# Designing a minibinder against Staphylococcus immunodominant antigen B

Target, immunodominant antigen B: MNKIAKTFVAGSIVFGTALGISVSDEGVSHSEAQAATTPYYQYEGNAGNDPSFLLNEQFKNGIKYGKVTFNGVNVSARTVEGGKTTQKYDQTFSDYSKDDNIASNVNFSIKGNLTYEQVKDAYGKDLSKIKTPDKQPKGTGVYAYQSQNNGPTVFFEMKDGQVNEVNIGYGGYGG

Starting minibinder: EKNYKIAKIYIFFGDEGFALYVDREKISDEELIEILKKLKKKGAKRFFFPMPQSLKNKIKKALRQ

In silico complex, binder last:
Amino acid sequence: MNKIAKTFVAGSIVFGTALGISVSDEGVSHSEAQAATTPYYQYEGNAGNDPSFLLNEQFKNGIKYGKVTFNGVNVSARTVEGGKTTQKYDQTFSDYSKDDNIASNVNFSIKGNLTYEQVKDAYGKDLSKIKTPDKQPKGTGVYAYQSQNNGPTVFFEMKDGQVNEVNIGYGGYGG
Amino acid sequence: EKNYKIAKIYIFFGDEGFALYVDREKISDEELIEILKKLKKKGAKRFFFPMPQSLKNKIKKALRQ
Repeated sequence: MNKIAKTFVAGSIVFGTALGISVSDEGVSHSEAQAATTPYYQYEGNAGNDPSFLLNEQFKNGIKYGKVTFNGVNVSARTVEGGKTTQKYDQTFSDYSKDDNIASNVNFSIKGNLTYEQVKDAYGKDLSKIKTPDKQPKGTGVYAYQSQNNGPTVFFEMKDGQVNEVNIGYGGYGG
Repeated sequence: EKNYKIAKIYIFFGDEGFALYVDREKISDEELIEILKKLKKKGAKRFFFPMPQSLKNKIKKALRQ
């Protein structure tokens, strides 16, 4: 694995490391073309006030298979050119297309109680900490669940053992 | 679109994830794009781009090249 050490802004960046798998900009899932359109998990309303759904096995199954909606918006690896940002309830969607009812990412703050221990218990060995230039104690930083089934990644931003922000979505670049 | 002074980009080399926190007052969008292109050439496969959407669109377009 190639590693790249990058520090180019005082205190604002980072470390270099190399590796990974690209997601193509045309990653329309074959299961979306063949399967029923019903998502495995539909979330309705504000998500941050009662975040316990993030620990639910049905939600995790939705993540694993890329079949999750938030307030009718499908979180999808497929994006349209010129996607926009929109907000529905407490969620911000990016790469949003109204016509296709998709977005590549959804983000929301956690106002309710969701702890590092709860997330660790629910996600187990599949939860990994994002590396940063400064070491952070356990329970502070960003933790990620990467689905092995090409589903989205769930990012849990935590401070002092409490989740304060969640981002769910697909990475990638065009081309 | 909101003015985002610090952009967060998560970058994956397989299972290993890394964060770039970019002070946009100190580094231009173009300089950031060149860094991301270099990371792509070194094997970075998955980039989770920041808000605002306009920066995300620039990065997506540039990394297709």

All structures, gains, losses and neutral effects described here are computed, not measured.

## The N-terminus and the sheet face

The predicted binding call for K2->I is a loss relative to the starting design, which remains the incumbent. Neither side chain makes a lasting contact with the target from this N-terminal loop. The binder shifts, and its K56 loses a hydrogen bond to target S104 while other contacts form, so the interface offers no clear explanation.

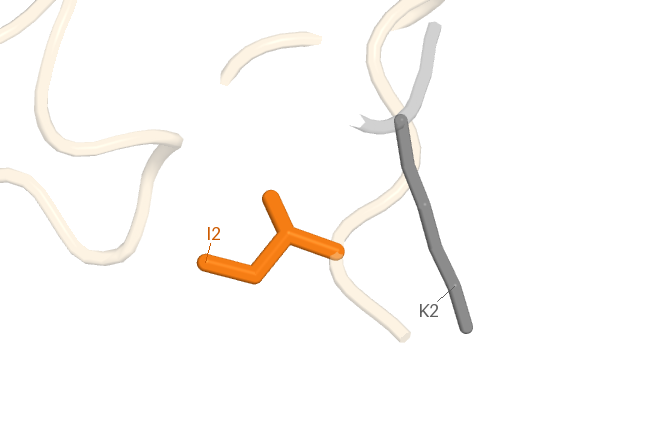
K2->I, with the old side chain gray and the new one orange; target residues, blue in close-ups, are too distant to appear here. Here and below, any dashes link polar atoms that lie close in one sampled model; some don't hold up in repeat predictions, and the text doesn't count them.

F48->K is likely a major setback. On the binder's third strand, F48 rests against target T153, F155, G169, Y170 and G171. With lysine, no reliable arrangement of the complex emerges. A flexible, charged side chain is probably a poor substitute for a ring on this uncharged, partly aromatic surface.

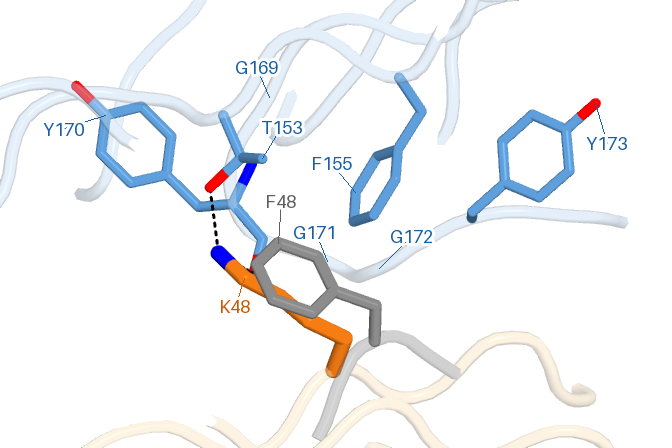
F48->K, shown with target T153, F155 and G169 through Y173.

The P50->L variant's predicted affinity is higher than the incumbent's, and the change is carried forward. Proline has no persistent partner at this third-strand position, whereas leucine reaches target N167. As the binder shifts, its E16 also forms a salt bridge with target K131. Leucine may help both by adding packing and by restoring the backbone NH that proline lacks.

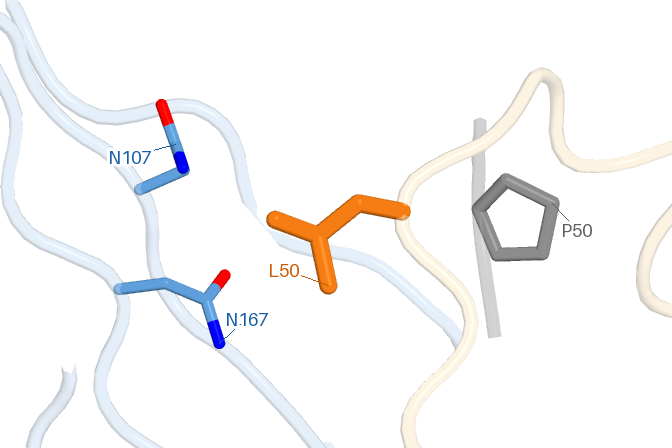
P50->L beside target N107 and N167.

Applied to the incumbent, F12->G is predicted to disfavor binding strongly. F12, on the binder's first strand, lies against target I130, Q146 and F155, and the glycine design cannot be placed on the target with confidence. Removing the ring presumably empties a largely hydrophobic site and may also loosen the strand.

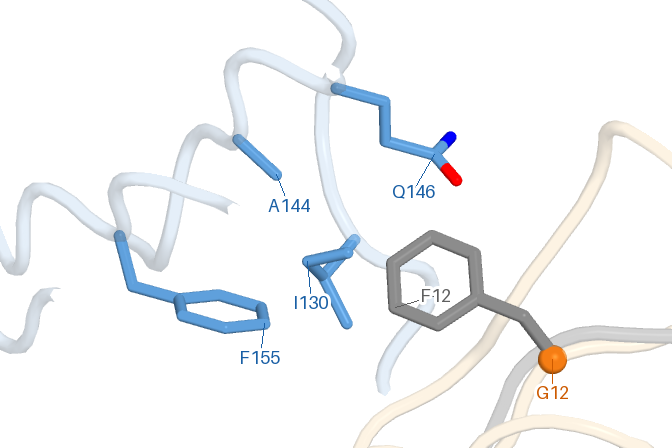
F12->G, overlaid on the earlier pose, with target I130, A144, Q146 and F155.

In simulations of the complex, the Y21->I variant is predicted to bind less favorably than the incumbent. The second-strand tyrosine only grazes target T132 and V142, and isoleucine keeps no steady contact. The binder moves, and its F48 parts from target G169. The larger side chain may help position the sheet despite its light contact.

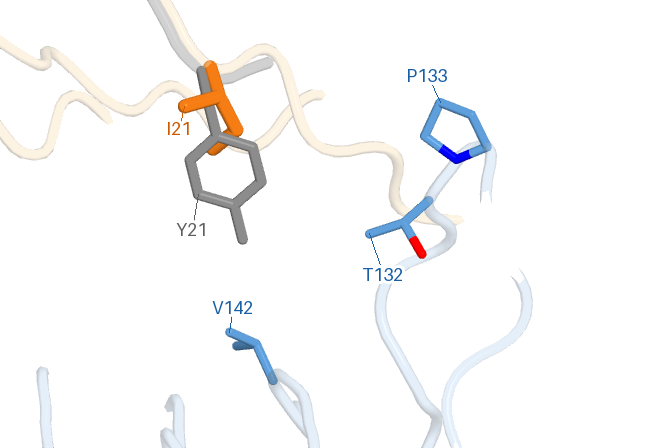
Y21->I near target T132, P133 and V142.

For G14->A, the computed binding call is a loss. Glycine, in the loop between the binder's first two strands, brushes target Q146, while alanine has no stable partner. Binder L20 gains a contact with target F8. These small differences do not account for the result, although the loop may accommodate a methyl group poorly.

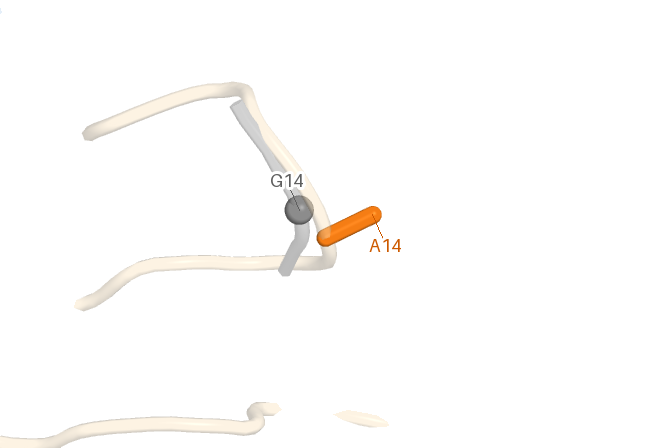
G14->A, with the old binder overlaid on the new pose and no target residue close enough to draw.

F48->W is likely a wash, and the incumbent keeps phenylalanine. Tryptophan covers the same target residues, T153, F155 and G169 through G171, and adds a hydrogen bond to the G169 backbone. Meanwhile the pose shifts, and binder D15 loses its backbone hydrogen bond to target Q146. The site appears to accept either aromatic side chain, with no net reward for the larger one.

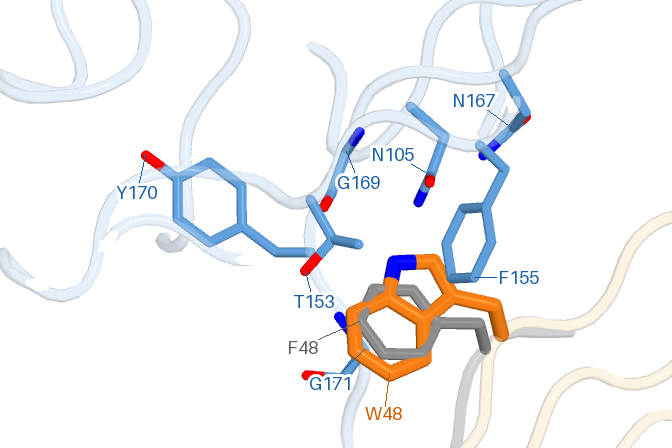
F48->W with surrounding target residues, including T153, F155 and G169 through G171.

The F48->P variant's modelled affinity is much lower than the incumbent's. Of the ring's broad footprint, only a glancing contact with target G171 remains. Among several rearrangements, binder K8 loses its salt bridge to target E157, and binder Y10 trades target V142 for I130. Proline probably leaves the aromatic site uncovered and may distort the third strand as well.

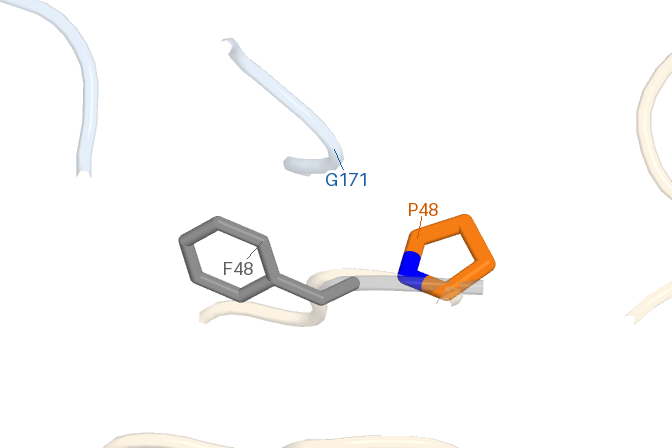
F48->P near target G171, with the old binder overlaid on the new pose.

## The second helix and the first two strands

Applied to the incumbent, N57->L is expected to weaken binding sharply. In the binder's second helix, asparagine hydrogen-bonds to the backbone of target G83, which the leucine side chain cannot do. The binder shifts, gaining contacts with target G172 and Y173 while its L50 and F48 leave target N167 and G169, respectively. That repositioning may matter as much as the missing bond.

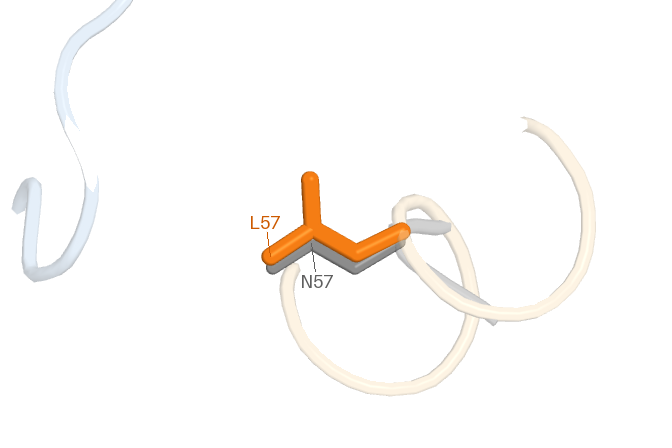
N57->L, with the old binder superimposed on the new pose and no target residue in drawing range.

In simulations, the G17->Y design is computed to bind less favorably than the incumbent. This second-strand position keeps its backbone pairing with target K131. The new ring also contacts target I130, A144, Q146, T153 and F155, with hydrogen bonds to Q146 and T153. However, binder F12 loses its hold on I130, Q146 and F155. Tyrosine seems to compete for a site that F12 already fills well, so its new contacts come at a cost.

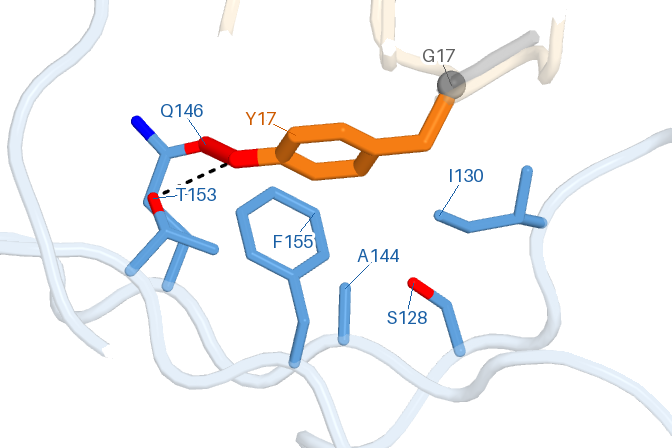
G17->Y among target S128, I130, A144, Q146, T153 and F155.

The predicted binding call for K8->R is a gain, and the incumbent becomes K8->R + P50->L. Lysine on the first strand forms a salt bridge with target E157. In a shifted pose, arginine engages both E157 and E165. Its broad guanidinium group is plausibly better suited to spanning neighboring carboxylates than the compact amine of lysine.

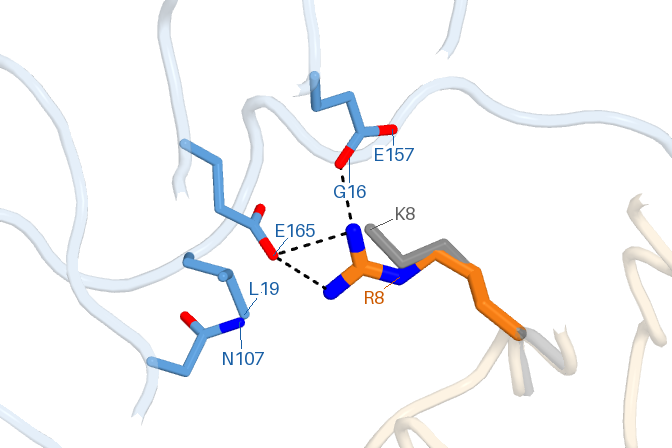
K8->R with target residues including N107, E157 and E165, the old binder overlaid on the new pose.

## The first helix, the first strand and its loop

K40->R is likely neutral for binding and is not retained. From the binder's first helix, lysine lies against target Y173 and hydrogen-bonds to it. Arginine instead contacts G174 and G175 at the end of the target chain. One long, basic side chain apparently serves as well as the other beside this tail.

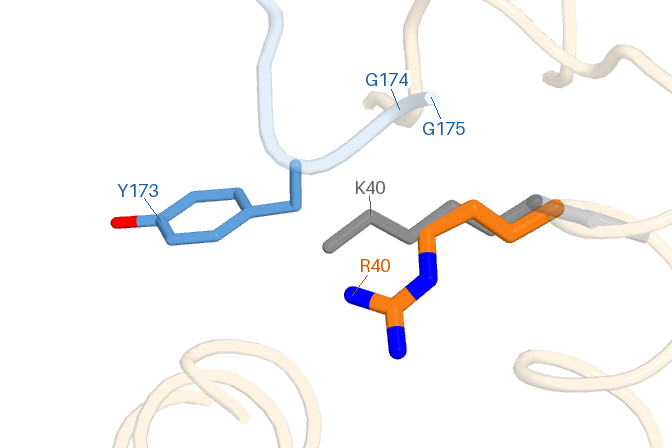
K40->R beside target Y173, G174 and G175.

The F13->A variant's computed affinity is about the same as that of the incumbent, which stays in place. This loop phenylalanine only skims target N2 and I4, and alanine makes no lasting contact. Unlike its neighbor F12 on the binder, F13 seems to contribute little through its ring.

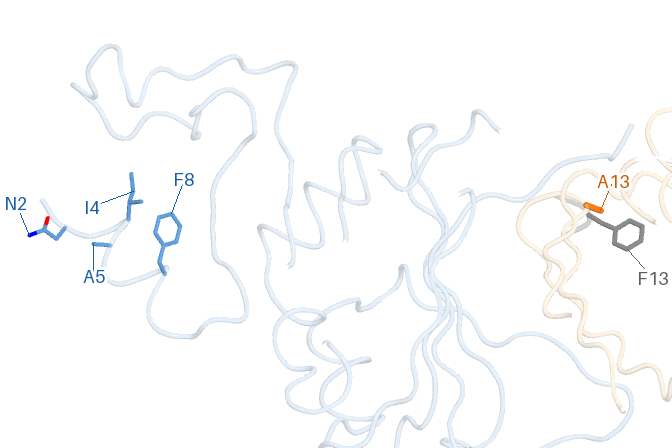
F13->A near target N2, I4, A5 and F8.

Applied to the incumbent, R8->Q is predicted to disfavor binding heavily. The salt bridges to target E157 and E165 disappear, glutamine makes only a marginal contact with target Q136, and the binder adopts a different pose. Taken with the lysine and arginine designs, this suggests that positive charge anchors the first strand and that a neutral polar group cannot replace it.

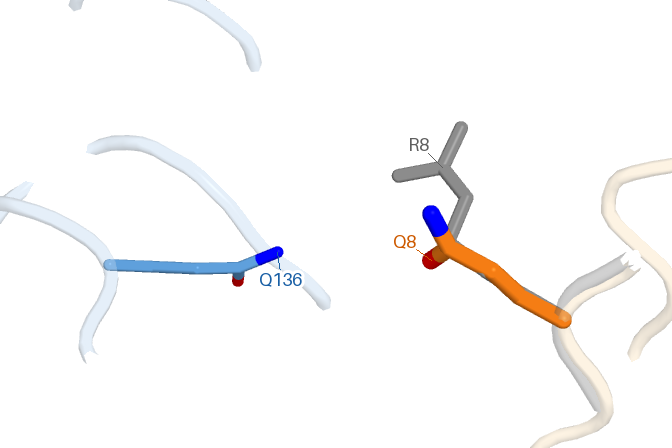
R8->Q near target Q136, with the old binder superimposed on the new pose.

## The target's C-terminal tail and the binder's hairpin loop

In simulations of the complex, the F47->M variant is predicted to bind more favorably than the incumbent, which it replaces. Both third-strand residues lie against target Y173 and pair with the backbone of target G172, but methionine adds a backbone hydrogen bond to Y173. Binder F49 and K60 also meet G172, although binder F48 leaves target G169. The slimmer, more flexible side chain may let the tail settle closer along the strand.

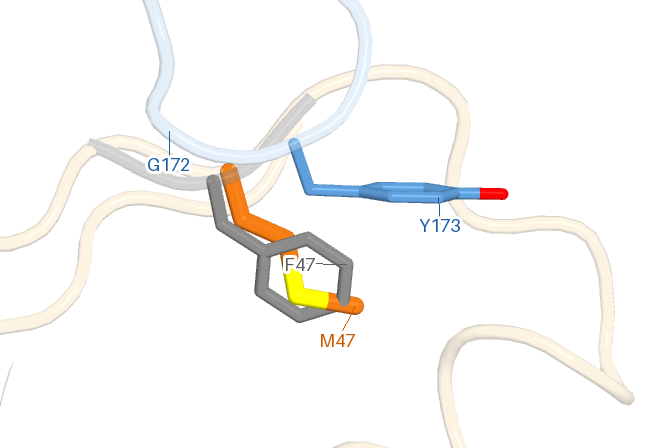
F47->M alongside target G172 and Y173.

The computed binding call for G14->P is no change, so glycine stays. The loop position gives up its faint contact with target Q146, and binder D15 and N57 lose their hydrogen bonds to target Q146 and G83, respectively. Those bonds therefore look dispensable in this design. Proline may offset their loss by fixing the turn in a way alanine does not, though the two changes are made on different incumbents.

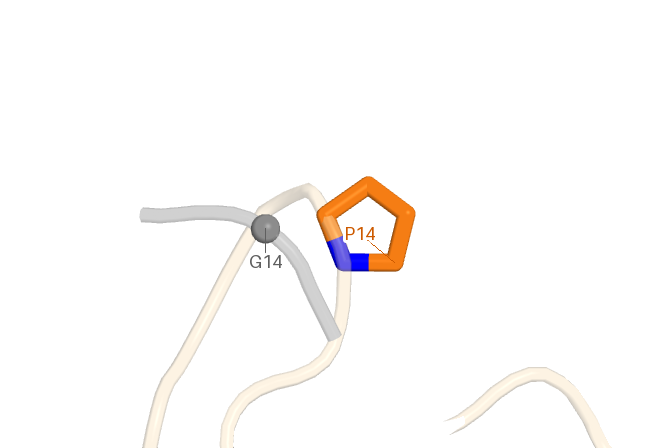
G14->P, with no target residue near enough to be shown.

The K60->N variant's predicted affinity is lower than the incumbent's. Lysine in the second helix forms a salt bridge with target D95 and contacts target G172, whereas asparagine just reaches Y173. Binder M47 also loses its backbone bond to Y173, F49 its contact with G172, and K56 its hydrogen bond to target S94. Both length and charge probably help hold this region together.

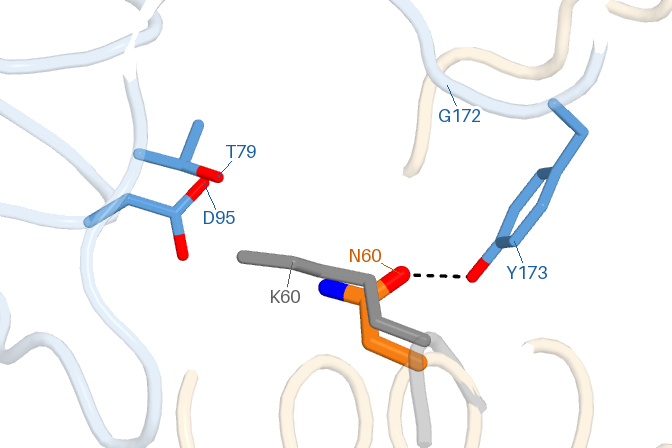
K60->N with target T79, D95, G172 and Y173.

K40->P is likely a severe setback. Lysine's contact with target Y173 vanishes, and proline finds no replacement. Farther away, binder Y10 and D15 lose hydrogen bonds to target E157 and Q146, and binder K60 leaves target G172. Because arginine also gives up Y173 without a predicted penalty, disruption of the first helix by proline is the more plausible cause.

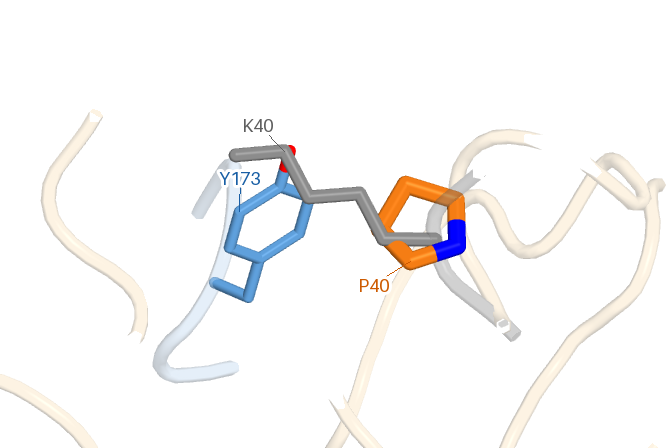
K40->P beside target Y173.

## The interface as a whole

The best design carries K8->R + F47->M + P50->L. It is predicted to bind far more favorably than the starting design, and its interface is modelled with confidence.

Final sequence: EKNYKIARIYIFFGDEGFALYVDREKISDEELIEILKKLKKKGAKRMFFLMPQSLKNKIKKALRQ

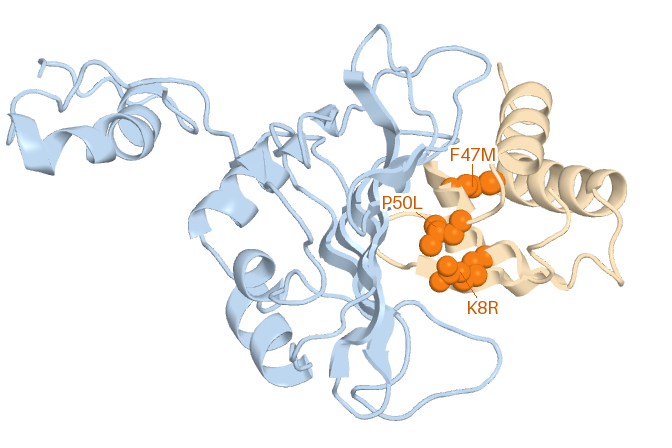
The final complex, with the target pale blue, the binder pale orange and the side chains that differ from the start as orange spheres.

The predictions favor a binder whose sheet presents aromatic rings to the surface around target F155: phenylalanine at binder position 12, and phenylalanine or tryptophan at 48. Beside them, position 8 needs a positive charge, preferably arginine, for target E157 and E165, and leucine at 50 extends the packing to target N167.

Backbone pairing flanks this core. Binder G17 and A19 pair with target K131, while position 47, where methionine is preferred to phenylalanine, pairs with target G172 and Y173. The binder's second helix supplies polar contacts, with Q53, K56 and K60 gathered around target D95 and N57 reaching target G83. The predictions support keeping asparagine at 57 and lysine at 60.

The models tolerate alanine at binder position 13, proline at 14 and arginine at 40, without benefit. They disfavor removing the rings at 12 or 48, neutralizing 8 or 60, crowding F12 with a bulky residue at 17, and placing proline in the helix at 40 or the strand at 48. Isoleucine at 2 or 21 and alanine at 14 are also disfavored, so a position with little target contact is not necessarily free to change.